Substitutions in a minibinder against a Rikenellaceae redoxin domain-containing protein

The target is a redoxin domain-containing protein from a Rikenellaceae bacterium.

Target sequence: MKRNILITLLLLLTAFAARAQEIVIGERVPDLRPTEWLGAAPAEDDRRATLVVFYHTESQPCVEALPQLDRLARGLKDVRLIVVAMEPKERIAPSLAKYMSAQFYVAIDQSGNAFDSYGIRYVPFGVLVDPKGRAQWIGNPTLATPESLKRNLK

Starting binder sequence: EEARLAAIEEALGEDAFVSRDSKGKPRIFFNSPEAMRRVIRRLAKKLGISYREAFELVREYNGGQFADVEEEIEEEEEEQ

A model of the two together, with the target as the first chain:
């Protein structure tokens, strides 16, 4: 009885202390801080909103999402797409390099720090970030359209 | 301990996968919220434990990086 109560209290304390970072609409998102980029990094003075998409080559939903991600990048003039992967660039380049452009970037997070700070449990996972770094939308990017994302930036 | 880790990895099936960072730290990524629930149900059945206990084992494997623990547990209990 008393031992079970202590275990329950410890689990609650652990849950509070170990609670994953959660993206809150309207608040600033964690900085990505990639270990490197596949190809060019965005310019330092880039003032566009960002659609951050967490991706993994071993995820079939992610691979199947690539045409839609390309469509989002091409349809969003004032939004840059940044795909974030925790894989070496050699593993992701075959599938992602052909989509790269002034609208589509690939960040490498080999440490997993961006995945951890964003609390990523599912891939693909998208976060729309305004130019001031605040979250405006979260969800599955395969379900988004350029129009729906533009509405969230207003 | 090793048996629990092996059971977790077996329960993933096609619904999830393990990815390792540059230091070898493992993380489970699910293909969807429903995929995660399927994995946890399979793990609970395999180990003969409750859904809540299985959920906590998966959360510990990921270093406690799950949000909405009570919401996920409550939803599954309503289905049973």
């Amino acid at each position: 009885m008393k031992r079970n109560i202590l275990i329950t209290l410890l689990l609650l304390l652990t849950a509070f202390a170990a609670r994953a970072q959660e993206i809150v609409i309207g608040e600033r998102v964690p900085d990505l801080r990639p270990t490197e980029w596949l190809g060019a990094a965005p310019a330092e003075d880039d003032r566009r909103a960002t659609l951050v998409v967490f991706y993994h080559t071993e995820s079939q939903p992610c691979v199947e999402a690539l045409p839609q991600l390309d469509r989002l990048a091409r349809g969003l003039k004032d939004v840059r797409l940044i795909v974030v992967a925790m894989e070496p660039k050699e593993r992701i380049a075959p599938s992602l390099a052909k989509y790269m452009s002034a609208q589509f970037y690939v960040a490498i997070d080999q440490s997993g720090n961006a995945f951890d700070s964003y609390g990523i449990r599912y891939v693909p996972f998208g976060v729309l970030v305004d130019p001031k770094g605040r979250a405006q939308w979260i969800g599955n990017p395969t379900l988004a359209t350029p129009e729906s994302l533009k509405r969230n930036l207003k | 301990e090793e048996a629990r880790l092996a059971a977790i990895e077996e329960a993933l099936g096609e619904d999830a996968f393990v990815s390792r960072d540059s230091k070898g730290k493992p993380r489970i990524f699910f293909n969807s919220p429903e995929a995660m629930r399927r994995v946890i149900r399979r793990l609970a059945k395999k180990l003969g434990i409750s859904y809540r206990e299985a959920f906590e084992l998966v959360r510990e494997y990921n270093g406690g990086q799950f949000a909405d623990v009570e919401e996920e547990i409550e939803e599954e209990e309503e289905e049973q």

All structures and binding changes described here are computational predictions, not measurements.

The first step makes the binder loop substitutions N31F and Q65I. N31 rests against target P61, while Q65 only grazes target A18 and Q21. The variant shows reduced predicted binding, so the starting design remains the baseline. F31 lies against target S59 and P61, and I65 meets target D116. A hydrophobic side chain may be a poor neighbour for that carboxylate, but either substitution could be responsible.

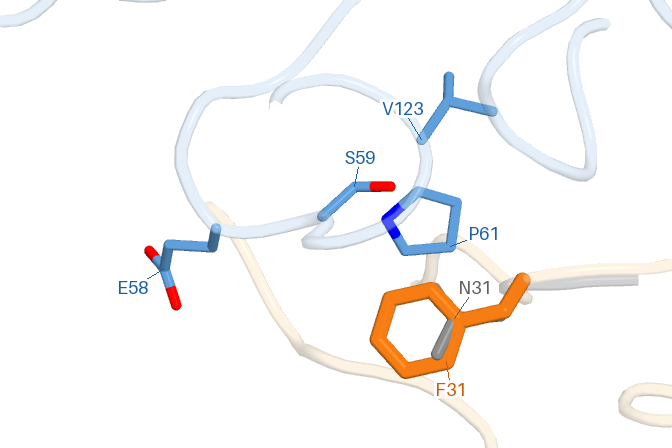
N31F near target E58, S59, P61 and V123, with the old side chain in gray, the new one in orange and target residues in blue. Each close-up shows one of several predicted models, with close polar atoms joined by dashes; the discussion ignores those that don't recur across predictions.

The next step pairs R27K with N31S, again replacing the residue against target P61. R27, on the binder's second strand, contacts target M86 and G112, hydrogen-bonds to the S111 backbone and forms a salt bridge with D116. The variant is predicted to keep about the same affinity and is not adopted. K27 retains the M86 contact and the salt bridge, which may be why lysine suffices here, while S31 only brushes the target.

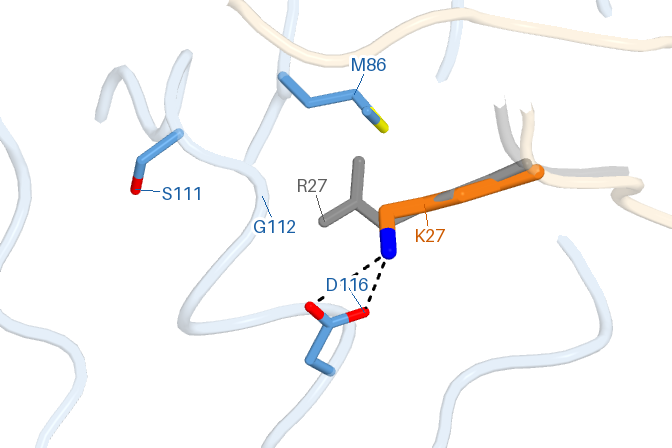
R27K with target M86, S111, G112 and D116.

F17L and V18L alter the binder's first strand, where F17 lies across target H56, E58, S59 and V123, and V18 just reaches E58. Introducing them leaves modelled affinity essentially unchanged, and the baseline stands. L17 still meets H56 and E58, while L18 has no stable partner. The aromatic ring at position 17 appears dispensable.

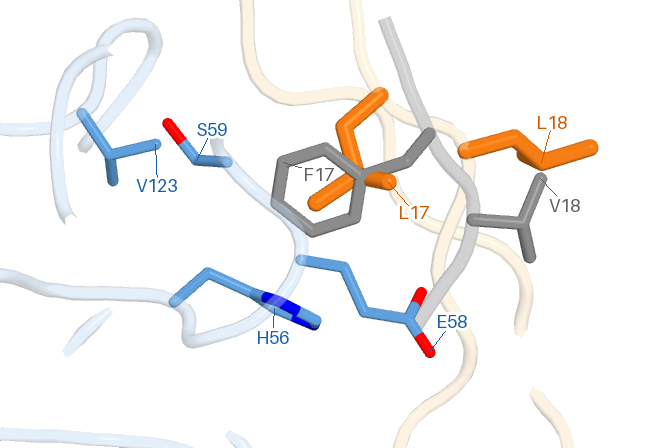
F17L and V18L with target H56, E58, S59 and V123.

S32R replaces a binder loop serine in faint contact with target Y122. Carrying it, the binder is about level with the baseline in predicted binding, and the serine stays. The pose shifts and binder Q65 gains a backbone hydrogen bond to target R121, but the arginine itself still only skims Y122, suggesting a peripheral position.

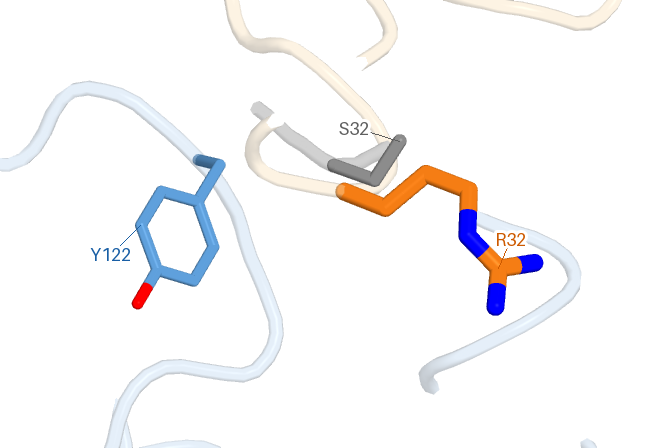
S32R beside target Y122.

D21Q and R27H change both binder strands. D21 sits against target S111, and R27 links target M86, S111, G112 and D116. The variant shows weaker computed binding and is dropped. In a shifted pose, binder Q21 meets target E87, P88 and R91, H27 scarcely reaches D116, and binder S22 lets go of target Q110. Histidine, short and mostly uncharged, probably cannot hold the salt bridge that lysine preserves, although its effect is not separated from that of D21Q.

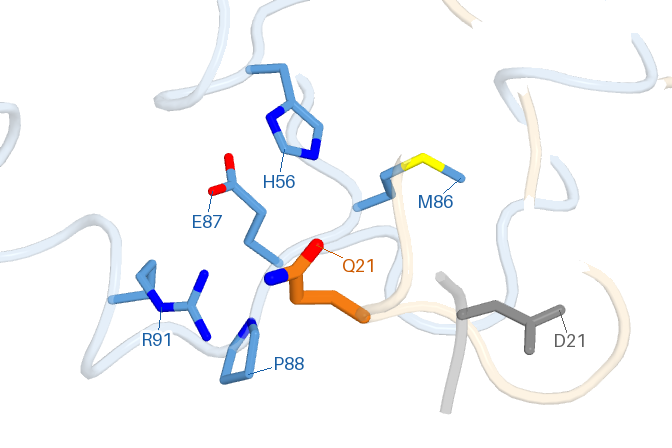
D21Q with target H56, M86, E87, P88 and R91, the old binder overlaid on the new pose.

V69D puts an acid on the binder's fourth helix, where the valine has no lasting target contact. The variant gains predicted affinity and becomes the baseline. D69 has no lasting contact either, though binder S22 adds a hydrogen bond to the target Q110 backbone and binder Q65 settles against target D116. Attraction to target R121 from a distance is plausible, but direct contacts do not explain the gain.

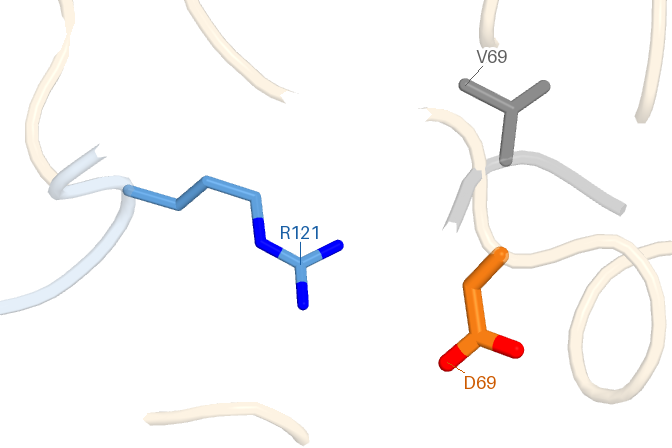
V69D and target R121, with the old binder overlaid on the new pose.

F30Y and A67H follow. Binder F30 pairs its backbone with those of target R121 and V123 and leans on Y122, while loop residue A67 lightly touches target A20, E22 and R121. Introducing the pair has no clear effect on expected affinity, and neither is kept. Y30 reproduces the phenylalanine's contacts, as might be expected of a similar ring. H67 gains a backbone hydrogen bond to target E22, while binder Q65 leaves target D116.

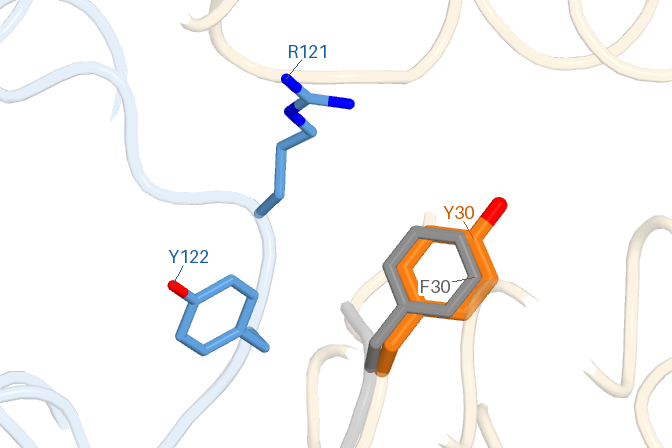
F30Y with target R121 and Y122.

The next step combines the binder loop substitutions S32D and G63P. S32 grazes target Y122, and G63 has no consistent partner. Carrying both, the binder improves on the baseline in predicted binding, and they are carried forward with V69D. D32 remains marginal, while P63 takes over from Q65 against target D116. Binder N62 now meets target R121 and binder G64 makes a backbone hydrogen bond to target Q21, although binder R59 comes near the like-charged R121. Proline may stiffen the loop in a useful shape, but the added acid could also contribute.

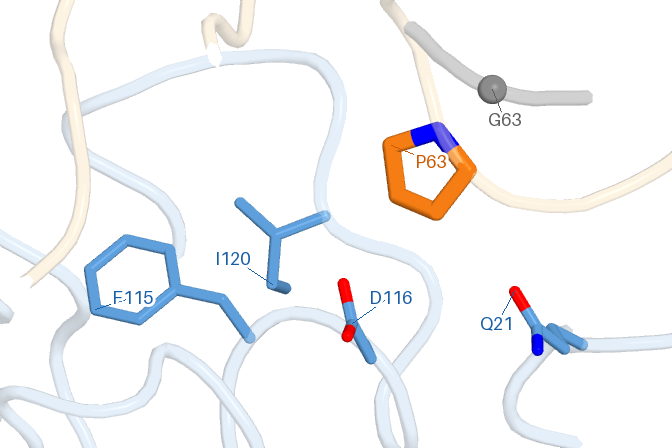
G63P with target Q21, F115, D116 and I120, the old binder overlaid on the new pose.

F17V shrinks the binder residue covering target H56, E58, S59 and V123. The variant roughly keeps its modelled affinity, so the baseline is unchanged. V17 reaches all of these but V123. Binder S19 trades target H56 for a hydrogen bond to the M86 backbone, and binder R27 loses its bond to target S111. As with leucine, a smaller hydrophobic side chain seems adequate.

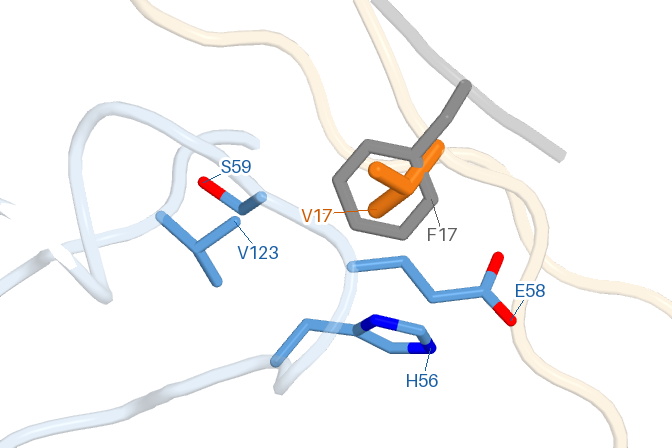
F17V with target H56, E58, S59 and V123.

R27K and F30K put lysines on the binder's second strand, where R27 bridges to target D116 and F30 lies on target Y122 while pairing with the R121 and V123 backbones. Introducing them sharply decreases predicted affinity, and both are discarded. K30 still contacts Y122 but loses the backbone pairing with R121 and brings a positive charge beside it. The pose moves, K27 disengages and binder S22 leaves target Q110. Since R27K is tolerated alongside N31S, repulsion at position 30 is the likelier cause.

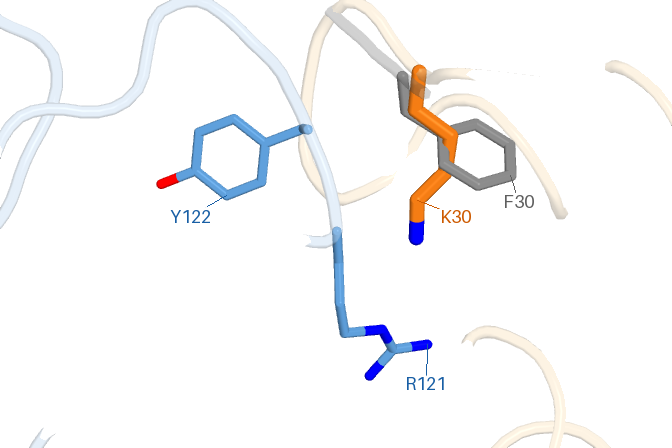
F30K with target R121 and Y122.

S22L and G64Q replace small binder loop residues. S22 nestles against target Q110 and hydrogen-bonds with its backbone, and G64 makes a backbone hydrogen bond to target Q21. The variant shows greatly reduced predicted binding and is set aside. It cannot be placed reliably on the target, so its contacts are unknown. Leucine lacks serine's hydroxyl, and glutamine may resist a backbone shape open to glycine; either might disrupt the fit.

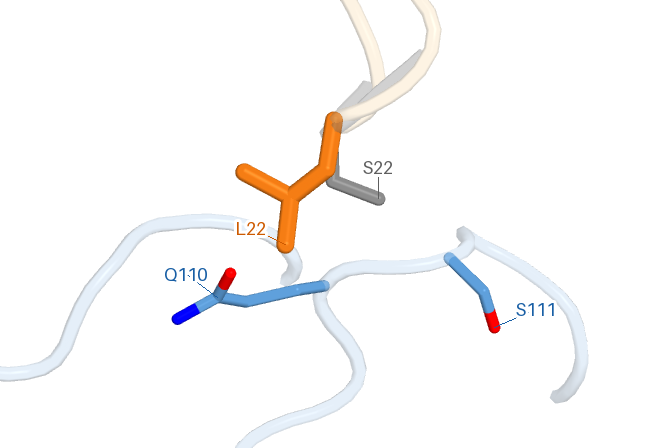
S22L with target Q110 and S111, the variant overlaid on the earlier design's pose.

F66K replaces a binder loop ring that rests on target E22, G119 and R121. The variant loses computed affinity, and F66 stays. K66 turns to hydrogen-bond with target Q21, the pose shifts, and binder S22 loses its backbone pairing with target Q110. A positive side chain probably suits the surroundings of R121 poorly and cannot stand in for the ring there.

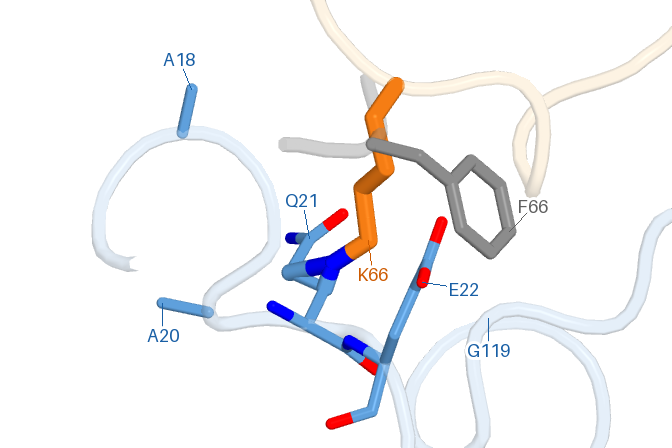
F66K with target A18, A20, Q21, E22 and G119, the old binder overlaid on the new pose.

F17V returns, now with N62L. Binder F17 spans target H56, E58, S59 and V123, and loop residue N62 touches and hydrogen-bonds to target R121. Carrying both, the binder is predicted to bind better than the baseline and replaces it. L62 lies along R121 without the hydrogen bond, and binder P63 joins it there. V17 again gives up V123, binder S19 bonds to the target M86 backbone, and binder R27 loses target S111 and G112. Because F17V alone is neutral, the gain probably comes from N62L or the combination, perhaps through leucine fitting the arginine's hydrocarbon stem.

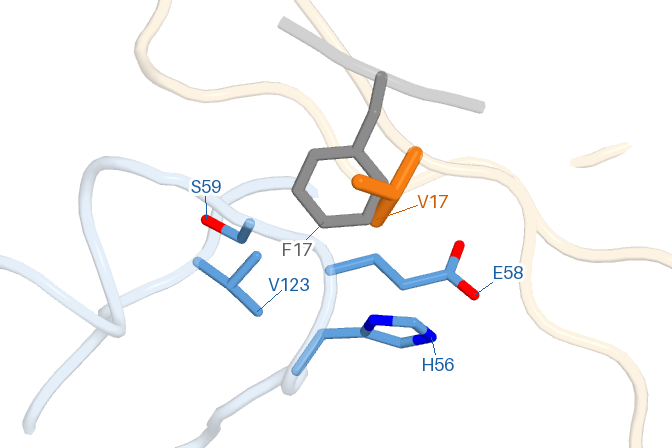
F17V beside target H56, E58, S59 and V123.

F29L and F66D remove two binder rings. F29, on the second strand, sits in a hydrophobic patch of target M86, F115, I120 and V123, and F66 contacts target G119 and R121. The variant shows little change in predicted binding and is not retained. L29 keeps F115 and V123 and adds target H56, while D66 hardly reaches R121. Leucine seems to cover enough of the patch, and an acid at 66 may suit R121 better than lysine does, though opposing effects could be cancelling.

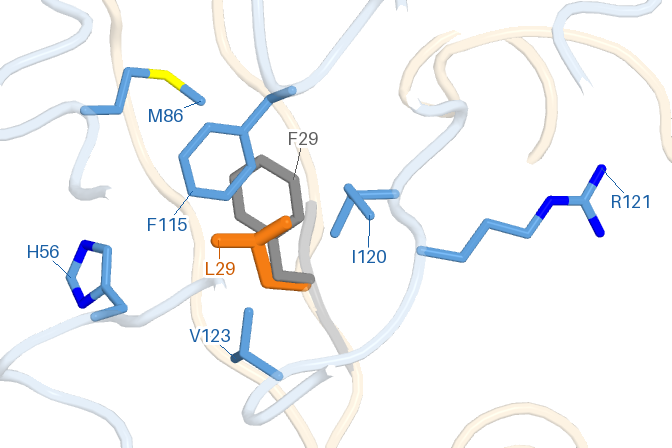
F29L with target H56, M86, F115, I120, R121 and V123.

D21Y and E71R replace two binder acids. D21 now only brushes target M86, Q110 and S111, and E71, on the fourth helix, has no regular contact. The variant keeps about the same expected affinity, and the baseline holds. Y21 lies against target E87, P88 and R91 and hydrogen-bonds to R91, while R71 stays unengaged. Backbone pairing with target Q110 passes from binder S22 to K23, so the new contacts may merely replace old ones.

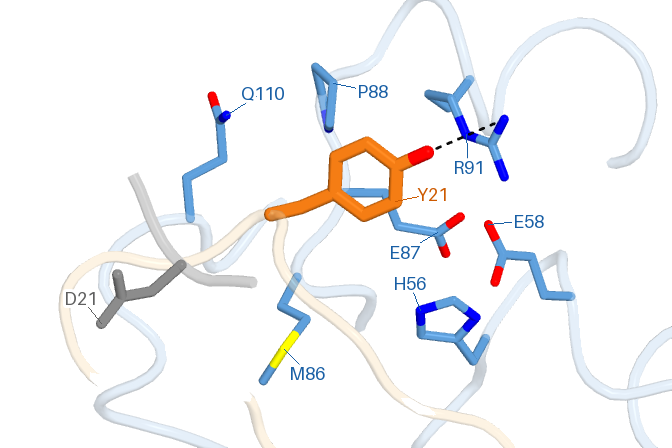
D21Y with target M86, E87, P88, R91 and Q110.

R20W changes a first-strand binder residue that skims target M86, and F66M changes the ring on target G119 and R121. Introducing them leaves predicted affinity about where it is, and neither is adopted. W20 makes little more of M86 despite its bulk. M66 keeps both of the ring's partners and adds target E22, suggesting that a flexible nonpolar chain can do the same job.

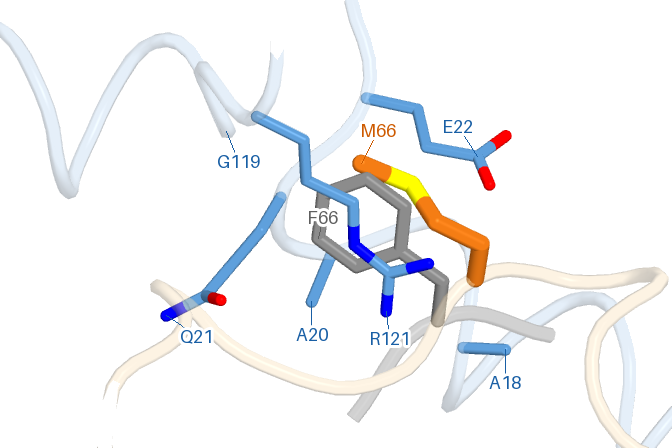
F66M with target A18, A20, Q21, E22, G119 and R121.

F55L and L62Y both lie near target R121, which binder F55 grazes from the third helix and L62 contacts directly. Carrying them, the binder is impaired in modelled binding relative to the baseline, and they are dropped. Neither new residue holds a target contact, binder M36 loses target Y122, and binder P63 loses target G119. Tyrosine may be too bulky for leucine's place, or F55L may disturb the binder's own packing.

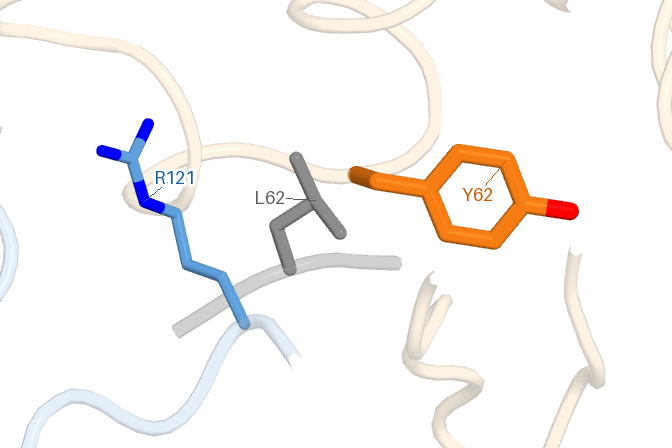
L62Y with target R121.

The best design overall carries F17V, S32D, N62L, G63P and V69D. It is predicted to bind far better than the starting design, with a confidently modelled interface.

Final binder sequence: EEARLAAIEEALGEDAVVSRDSKGKPRIFFNDPEAMRRVIRRLAKKLGISYREAFELVREYLPGQFADDEEEIEEEEEEQ

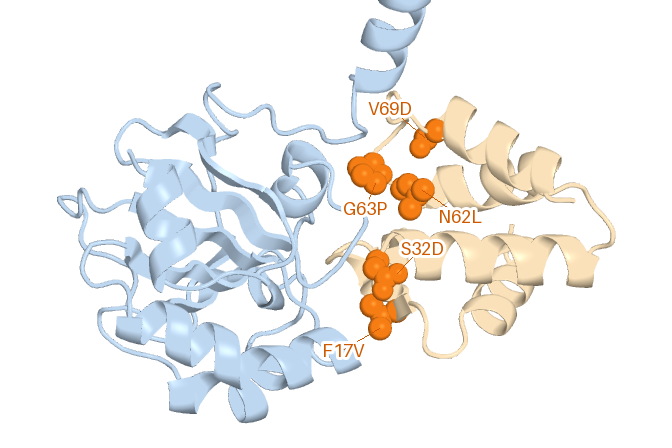
The final complex, with the target in pale blue, the binder in pale orange and the side chains that differ from the start as orange spheres.

The predictions favor a binder whose second strand pairs with the backbone of target R121 and V123. That strand is best served by an aromatic residue at 30 against target Y122, a hydrophobic residue at 29 facing target F115 and V123, and a long positive side chain at 27 for target D116. Binder P33 and M36 add cover for Y122. Serines at binder positions 19 and 22 supply hydrogen bonds to target H56, M86 and Q110, and a modest hydrophobic residue is enough at 17.

Around target R121, the predictions favor nonpolar contact from binder L62, P63 and F66, with methionine or aspartate tolerated at 66 in the pairs tried. They also favor an acid at 69, which forms a salt bridge with R121 in the final design. They argue against lysine at 66 and probably at 30. On the weaker evidence of paired substitutions, they also disfavor histidine at 27, tyrosine at 62, larger residues at 22 and 64, and hydrophobic replacements at 31 and 65.